Reading a nanobody interface on a streptococcal bacteriocin immunity protein

The target is a bacteriocin immunity protein from Streptococcus, a type of protein that protects a bacterium from its own antimicrobial peptides.

Target sequence: MMRNEFRERVEQLLQQKEINENSELSHLFRLAIQNLDRNEKYQTVMANLSQGLSLYLMTHHYQAPKSVIDFGLWIAKAPSQERGRLAFLQMLAQTLQGFR

Starting nanobody sequence: QVQLQESGGGLVQAGGSLRLSCAASGSISDIIVLGWYRQAPGKQRELVAAIESDGSLEYANSVKGRFTISRDNAANTVYLQMNSLKPEDTAVYYCNVVLYGSTGYNRAYWGQGTQVTVSS

This is the structural model for those sequences.
């Protein structure tokens, strides 16, 4: 049921004003929905979204809406993810503080 | 603005236990994550344990089964119970909180640290 939960979470994010009005974030999430609608493999859609989100977070120093940070943590639970939750949490704390 | 104060560090023999406390003061709302980090001399600060907003717990592999993170919401305090301590656990331990800021600007706060020294 992860596929249905993945879609539902992305749709909920796209309903938020702070996401809809952010062209980078809204593009990432809308593309994921479009690819699911084209019956692309769930694992490929999730991996591409995860990669795009990681790039967004890195280039914005993890300054993002709480819902985006929470989604990043949720997607890091997936067994096929390149990064674990510990790596995400460490980058979040170190990047926000500006600490090395 | 949040201030964090760690306590409970000290010198302990290998195999022993310590309980670290982190008292938080100031406005604490919209917590993303609460955590304990450690830094040994000449090494990078590393995450030891964390509590996420949904209550999920995360531990570094090196401390799983020996350390337990917990919090007391009424006392605004986070704890780290450290059992079966080893010399490689020697470090300065830091408390950390990451908060969702208004308008999407997240903030991280750190305490000053408490020294833990584990002798063989």
């Amino acid at each position: 049921m992860m596929r249905n939960e993945f879609r539902e979470r992305v749709e909920q994010l796209l309903q938020q004003k702070e996401i809809n009005e952010n062209s980078e974030l809204s593009h990432l999430f809308r593309l994921a929905i479009q690819n699911l609608d084209r019956n692309e493999k769930y694992q490929t859609v999730m991996a591409n979204l995860s990669q795009g989100l990681s790039l967004y977070l890195m280039t914005h120093h993890y300054q993002a809406p709480k819902s985006v940070i929470d989604f990043g943590l949720w997607i890091a639970k997936a067994p096929s993810q390149e990064r674990g939750r510990l790596a995400f949490l460490q980058m979040l704390a170190q990047t926000l503080q500006g600490f090395r | 603005q949040v201030q964090l104060q760690e306590s409970g560090g000290g010198l302990v023999q290998a195999g022993g236990s310590l309980r670290l406390s982190c008292a938080a003061s100031g406005s604490i709302s919209d917590i993303i994550v609460l955590g304990w980090y450690r830094q040994a001399p000449g090494k990078q600060r590393e995450l030891v344990a964390a509590i996420e907003s949904d209550g999920s717990l995360e531990y570094a592999n090196s401390v799983k089964g020996r350390f337990t993170i917990s919090r007391d919401n009424a006392a605004n305090t986070v704890y780290l119970q450290m059992n079966s301590l080893k010399p490689e656990d020697t470090a300065v331990y830091y408390c950390n909180v990451v908060l969702y800021g208004s308008t999407g600007y997240n903030r991280a706060y750190w305490g000053q640290g408490t020294q833990v020294t584990v002798s063989s």

The site comprises a target loop, Tyr62 to Pro65, and two helical stretches, Lys66 to Lys77 and Arg85 to Gln97. Numbering runs sequentially along each chain, not by an antibody scheme. All structures and binding changes here are computed, and none has been checked by measurement.

Each mutant is built from and compared with the reference, the best design so far, initially the starting nanobody. Substitutions are always in the binder.

What do p.Gly104Thr, p.Asn106Asp and p.Tyr109His do in CDR3? Result: The mutant ranks lower, and no reliable complex is predicted. In the reference, Asn106 hydrogen bonds to the backbone of target Tyr62 and Ala64, whereas the other two positions contribute little contact. Aspartate's side chain cannot donate those bonds, a plausible but unisolated cause.

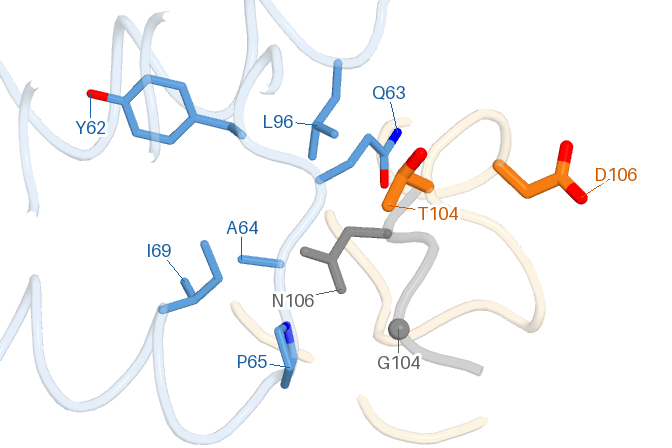
Substitutions p.Gly104Thr and p.Asn106Asp are laid onto the reference pose near target Tyr62 to Pro65, with old side chains gray, new ones orange and target residues blue. These views use one predicted model apiece and draw its polar contacts as dashes; only those that persist from model to model count as bonds in the text.

How does p.Ser53Arg in CDR2 fare with p.Gly104Asp in CDR3? Result: The ranking is essentially unchanged. Ser53 only grazes the target; Arg53 forms a salt bridge with target Asp70 but also approaches the positive Lys66, so attraction and repulsion may cancel. Position 104 stays peripheral.

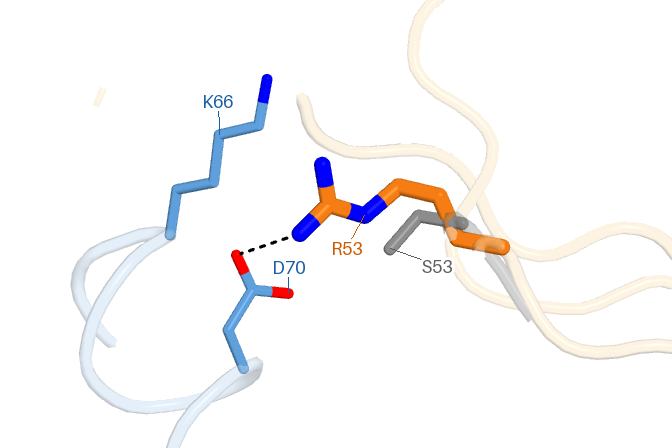
Substitution p.Ser53Arg is shown with target Lys66 and Asp70.

What follows from p.Gly104Trp and p.Asn106Gln in CDR3? Result: The mutant comes out level in the prediction. Trp104 adds packing against target Glu18, Asn22, Ala64 and Pro65. Gln106 keeps the hydrogen bond to Ala64 but loses those to Tyr62 and Gln63, perhaps offsetting that gain.

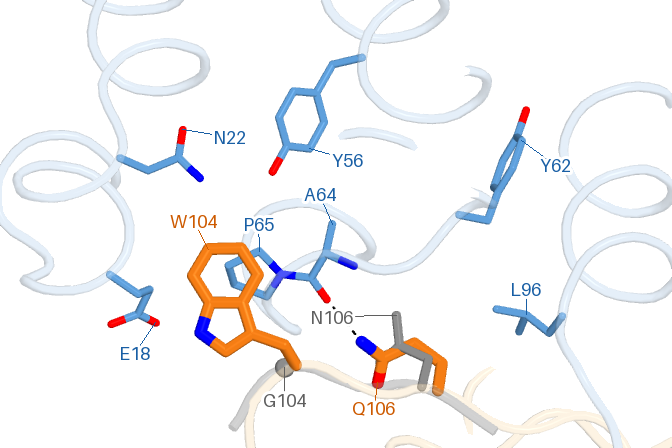
Substitutions p.Asn106Gln and p.Gly104Trp appear with target residues including Glu18, Asn22, Ala64 and Pro65.

What is the effect of p.Tyr100Trp in CDR3? Result: It is predicted to boost binding, and the mutant becomes the reference. Tyrosine rests on target Pro65 and Lys66, while tryptophan rests on Lys66 and Ile69. The larger ring probably benefits from reaching hydrophobic Ile69, though contacts elsewhere also shift.

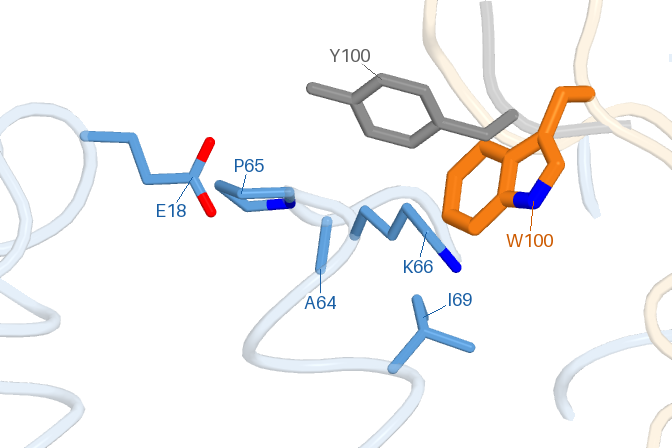
Substitution p.Tyr100Trp is shown with target Pro65, Lys66, Ile69 and neighbors.

How do the adjacent CDR3 substitutions p.Asn106Phe and p.Arg107Gly compare? Result: The mutant ranks far lower, with no dependable docking. Phenylalanine cannot reproduce the side-chain hydrogen bonds of Asn106 to the target loop and may be too bulky there. Glycine removes the packing of Arg107 on target Leu96 and could loosen CDR3. Either may be responsible.

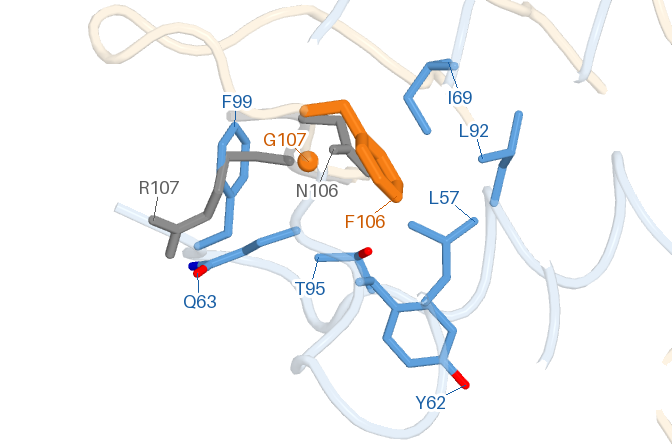
Substitutions p.Asn106Phe and p.Arg107Gly appear with target residues including Tyr62, Gln63, Ile69 and Thr95.

What happens when p.Ser56Phe in CDR2 joins p.Trp100Ser and p.Arg107Pro in CDR3? Result: The combination is predicted to diminish binding greatly, leaving the pose uncertain. It removes the hydroxyl that bonds to target Lys77, the ring against Lys66 and Ile69, and the arginine against Leu96. Proline also constrains the backbone. These effects cannot be separated.

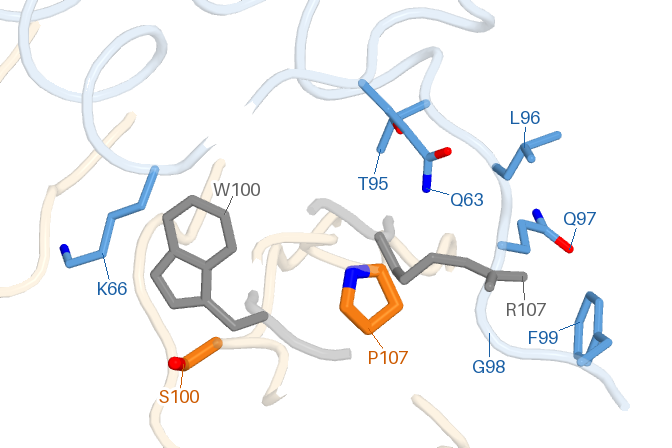
Substitutions p.Arg107Pro and p.Trp100Ser are laid onto the reference pose near target Gln63, Lys66 and Thr95 to Phe99.

How does the design respond to p.Glu52Val in CDR2 and p.Thr103Asp in CDR3? Result: It comes out ahead in the prediction, and both substitutions are carried forward. Glu52 pairs with target Lys77 and touches Leu89; valine gives up the salt bridge and packs against both Leu73 and Leu89. Binder Asp54 meanwhile gains a salt bridge to target Arg85. A nonpolar side chain plausibly suits the two leucines, although Asp103, which like threonine makes no lasting contact, may help indirectly.

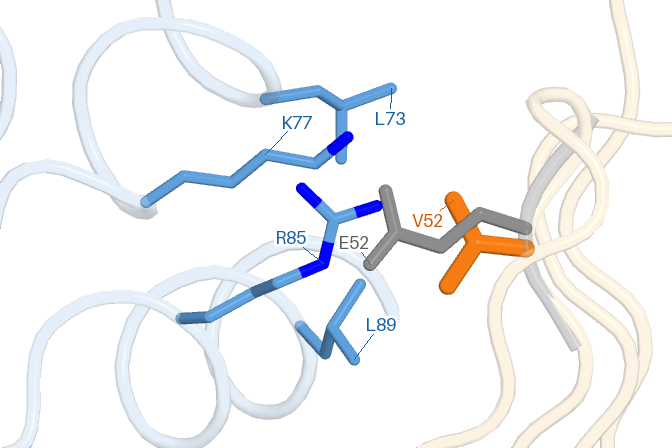
Substitution p.Glu52Val is shown with target Leu73, Lys77, Arg85 and Leu89.

What comes of p.Ser53Asn in CDR2 with p.Trp100Tyr and p.Asn106Leu in CDR3? Result: The mutant is predicted to bind more tightly and becomes the reference. Asn53 hydrogen bonds to target Asp70, without bringing a positive charge near Lys66. The restored Tyr100 keeps tryptophan's packing on Lys66 and Ile69 and adds a hydrogen bond to the Ala64 backbone. Leu106 gives up asparagine's side-chain bonds but retains the backbone bond to target Gln63 and lies against hydrophobic Ile69 and Leu96. The gain belongs to the three together.

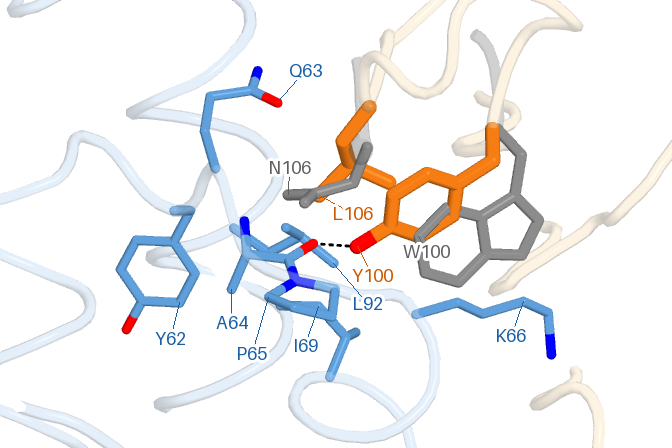
Substitutions p.Asn106Leu and p.Trp100Tyr appear with target Tyr62 to Lys66, Ile69 and Leu92.

What about p.Tyr59Phe in CDR2 with p.Ser102Asp and p.Arg107Lys in CDR3? Result: Predicted binding stays about the same. Before and after, position 59 only brushes target Leu86, position 107 only brushes Leu96, and position 102 has no stable contact.

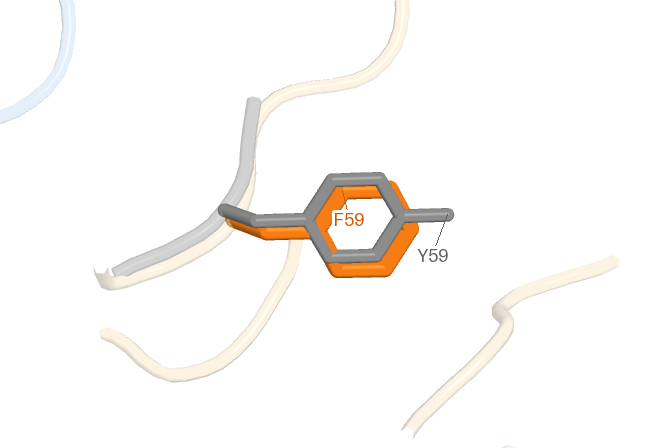
Substitution p.Tyr59Phe is shown with no target residue near enough to draw.

Where does p.Ala108Leu in CDR3 place the design? Result: It ranks alongside the reference. Leucine keeps alanine's contact with target Leu96 and adds Ala93. However, binder Arg45 and Leu47 lose their backbone hydrogen bonds to target Gln90, which may cancel the extra packing.

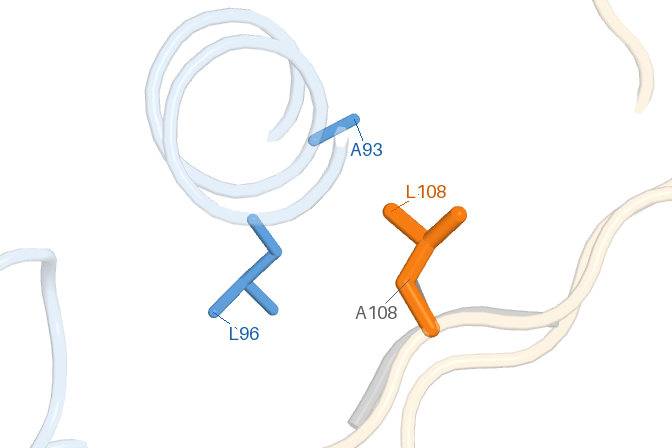
Substitution p.Ala108Leu is shown with target Ala93 and Leu96.

What does p.Tyr59Phe do alone? Result: The prediction hardly moves. Either ring merely skims target Leu86, so the hydroxyl appears dispensable.

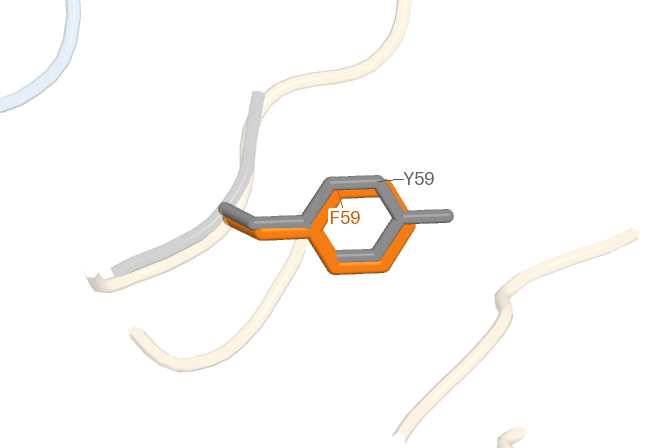
Substitution p.Tyr59Phe appears without any target residue in drawing range.

And p.Ser102Asp alone? Result: This mutant comes out even with the reference. Neither serine nor aspartate holds a contact with the target, so the new charge apparently finds no partner.

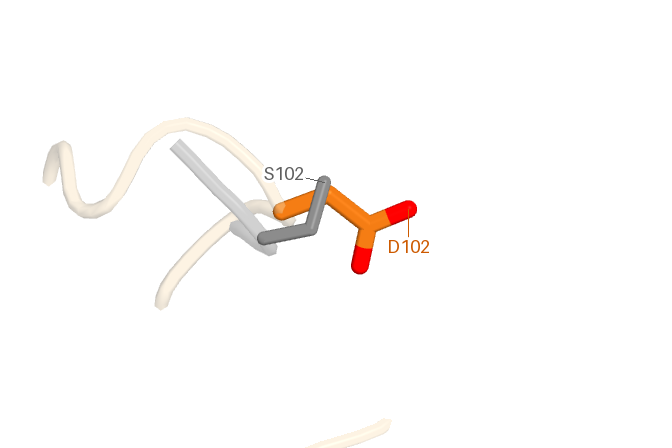
Substitution p.Ser102Asp is shown with no target residue close enough to include.

How do p.Ser56Gly in CDR2 and p.Leu106Asn in CDR3 perform? Result: The rank is about the same. Glycine drops the hydrogen bond from Ser56 to target Arg85. Asn106 regains bonds to the backbone of Tyr62 and Ala64 while giving up packing on Leu96. Position 106 thus seems to accept either polar bonding or aliphatic packing.

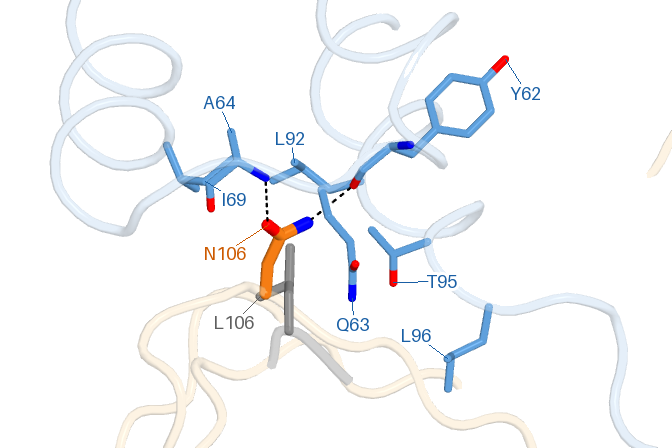
Substitution p.Leu106Asn appears with target residues including Tyr62 to Ala64, Ile69 and Leu96.

What is the outcome of p.Ser56Asn in CDR2? Result: Predicted binding is essentially unaffected. Serine's hydrogen bond to target Arg85 gives way to faint contact with Lys77 and Arg85, suggesting that this bond matters little.

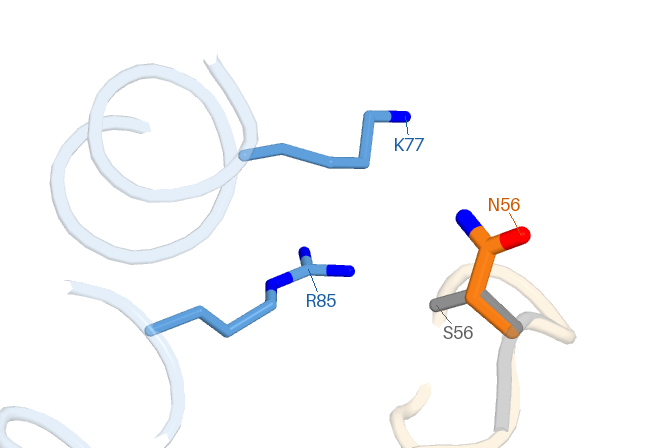
Substitution p.Ser56Asn is shown with target Lys77 and Arg85.

What happens with p.Asp54Ser in CDR2 and p.Leu106Tyr in CDR3? Result: The mutant comes out far behind in the prediction, without a trustworthy pose. Serine cannot maintain the salt bridges from Asp54 to target Lys77 and Arg85. Tyrosine may crowd the space leucine fills beside Ile69 and Leu96, echoing the phenylalanine mutant. Neither cause is isolated.

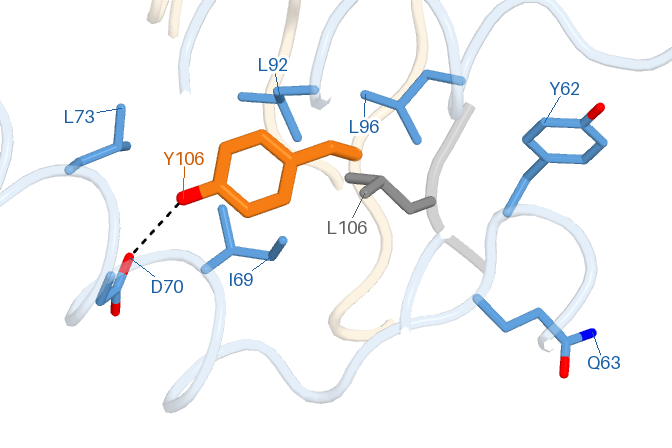
Substitution p.Leu106Tyr appears with target residues including Tyr62, Gln63, Ile69 and Leu96.

How does p.Asp30Tyr in CDR1 fare with p.Asp54Phe and p.Tyr59Ile in CDR2? Result: The mutant is predicted to bind much more weakly, and its placement is unresolved. It loses one acid lying against target Lys66 and another bridging Lys77 and Arg85, while position 59 has little contact to lose. Both mutants lacking Asp54 rank far lower, which suggests, without proving, that its charge matters.

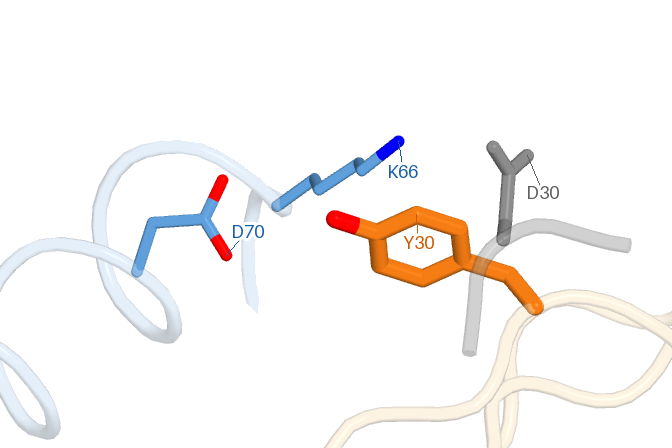
Substitution p.Asp30Tyr is shown with target Lys66 and Asp70.

What do p.Leu99Gly and p.Arg107Lys do in CDR3? Result: The mutant ranks higher and becomes the reference. The contacts do not explain this: position 99 has no lasting target contact either way, and lysine, like arginine, only grazes target Leu96. Since Lys107 appears earlier in a mutant of unchanged rank, Gly99 may be helping the loop settle, but it is never tested alone.

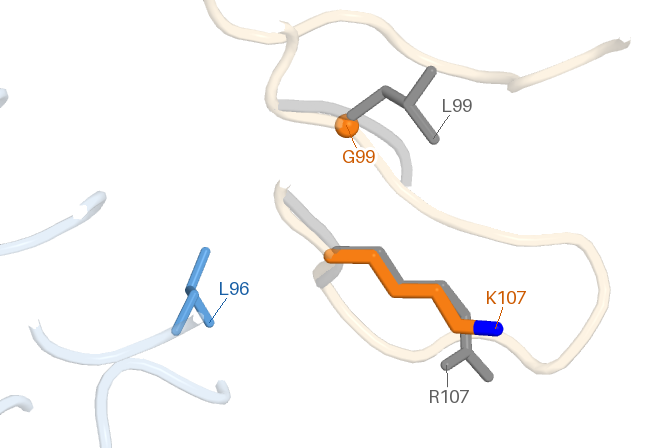
Substitutions p.Arg107Lys and p.Leu99Gly are shown with target Leu96.

This last mutant is the best overall, ranking far above the start with a confidently predicted interface. It carries p.Glu52Val, p.Ser53Asn, p.Leu99Gly, p.Thr103Asp, p.Asn106Leu and p.Arg107Lys.

Final sequence: QVQLQESGGGLVQAGGSLRLSCAASGSISDIIVLGWYRQAPGKQRELVAAIVNDGSLEYANSVKGRFTISRDNAANTVYLQMNSLKPEDTAVYYCNVVGYGSDGYLKAYWGQGTQVTVSS

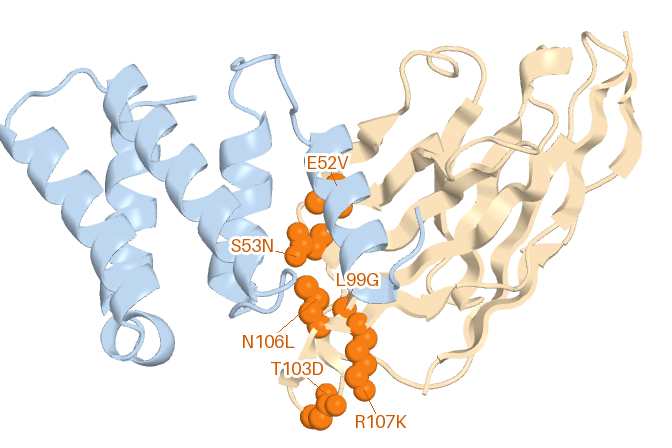
The final complex shows the target in pale blue, the binder in pale orange and side chains differing from the start as orange spheres.

The predictions favor a binder that covers the target's hydrophobic helix surface. Binder Val33, Leu47 and Glu58 pack on target Leu89, Val98 on Leu92, Tyr37 and Trp110 on Ala93, and Ala108 on Leu96, while Arg45 and Leu47 make backbone hydrogen bonds to Gln90. Of these binder positions, only 108 is varied here.

In CDR2, the favored pattern is an acid at 54 facing target Lys77 and Arg85, a neutral hydrogen bonder at 53 for Asp70, and a small nonpolar residue at 52. In CDR3, it is an aromatic ring at 100 beside target Lys66, leucine or asparagine at 106 near the target loop and Ile69, and perhaps glycine at 99.

The changes to avoid, all inferred from combined substitutions, are loss of the acid at 54, loss of the ring at 100, an aromatic or acidic residue at 106, and glycine or proline at 107. Extra bulk at 104 or 108 and modest changes at 56, 59 or 102 bring no predicted gain.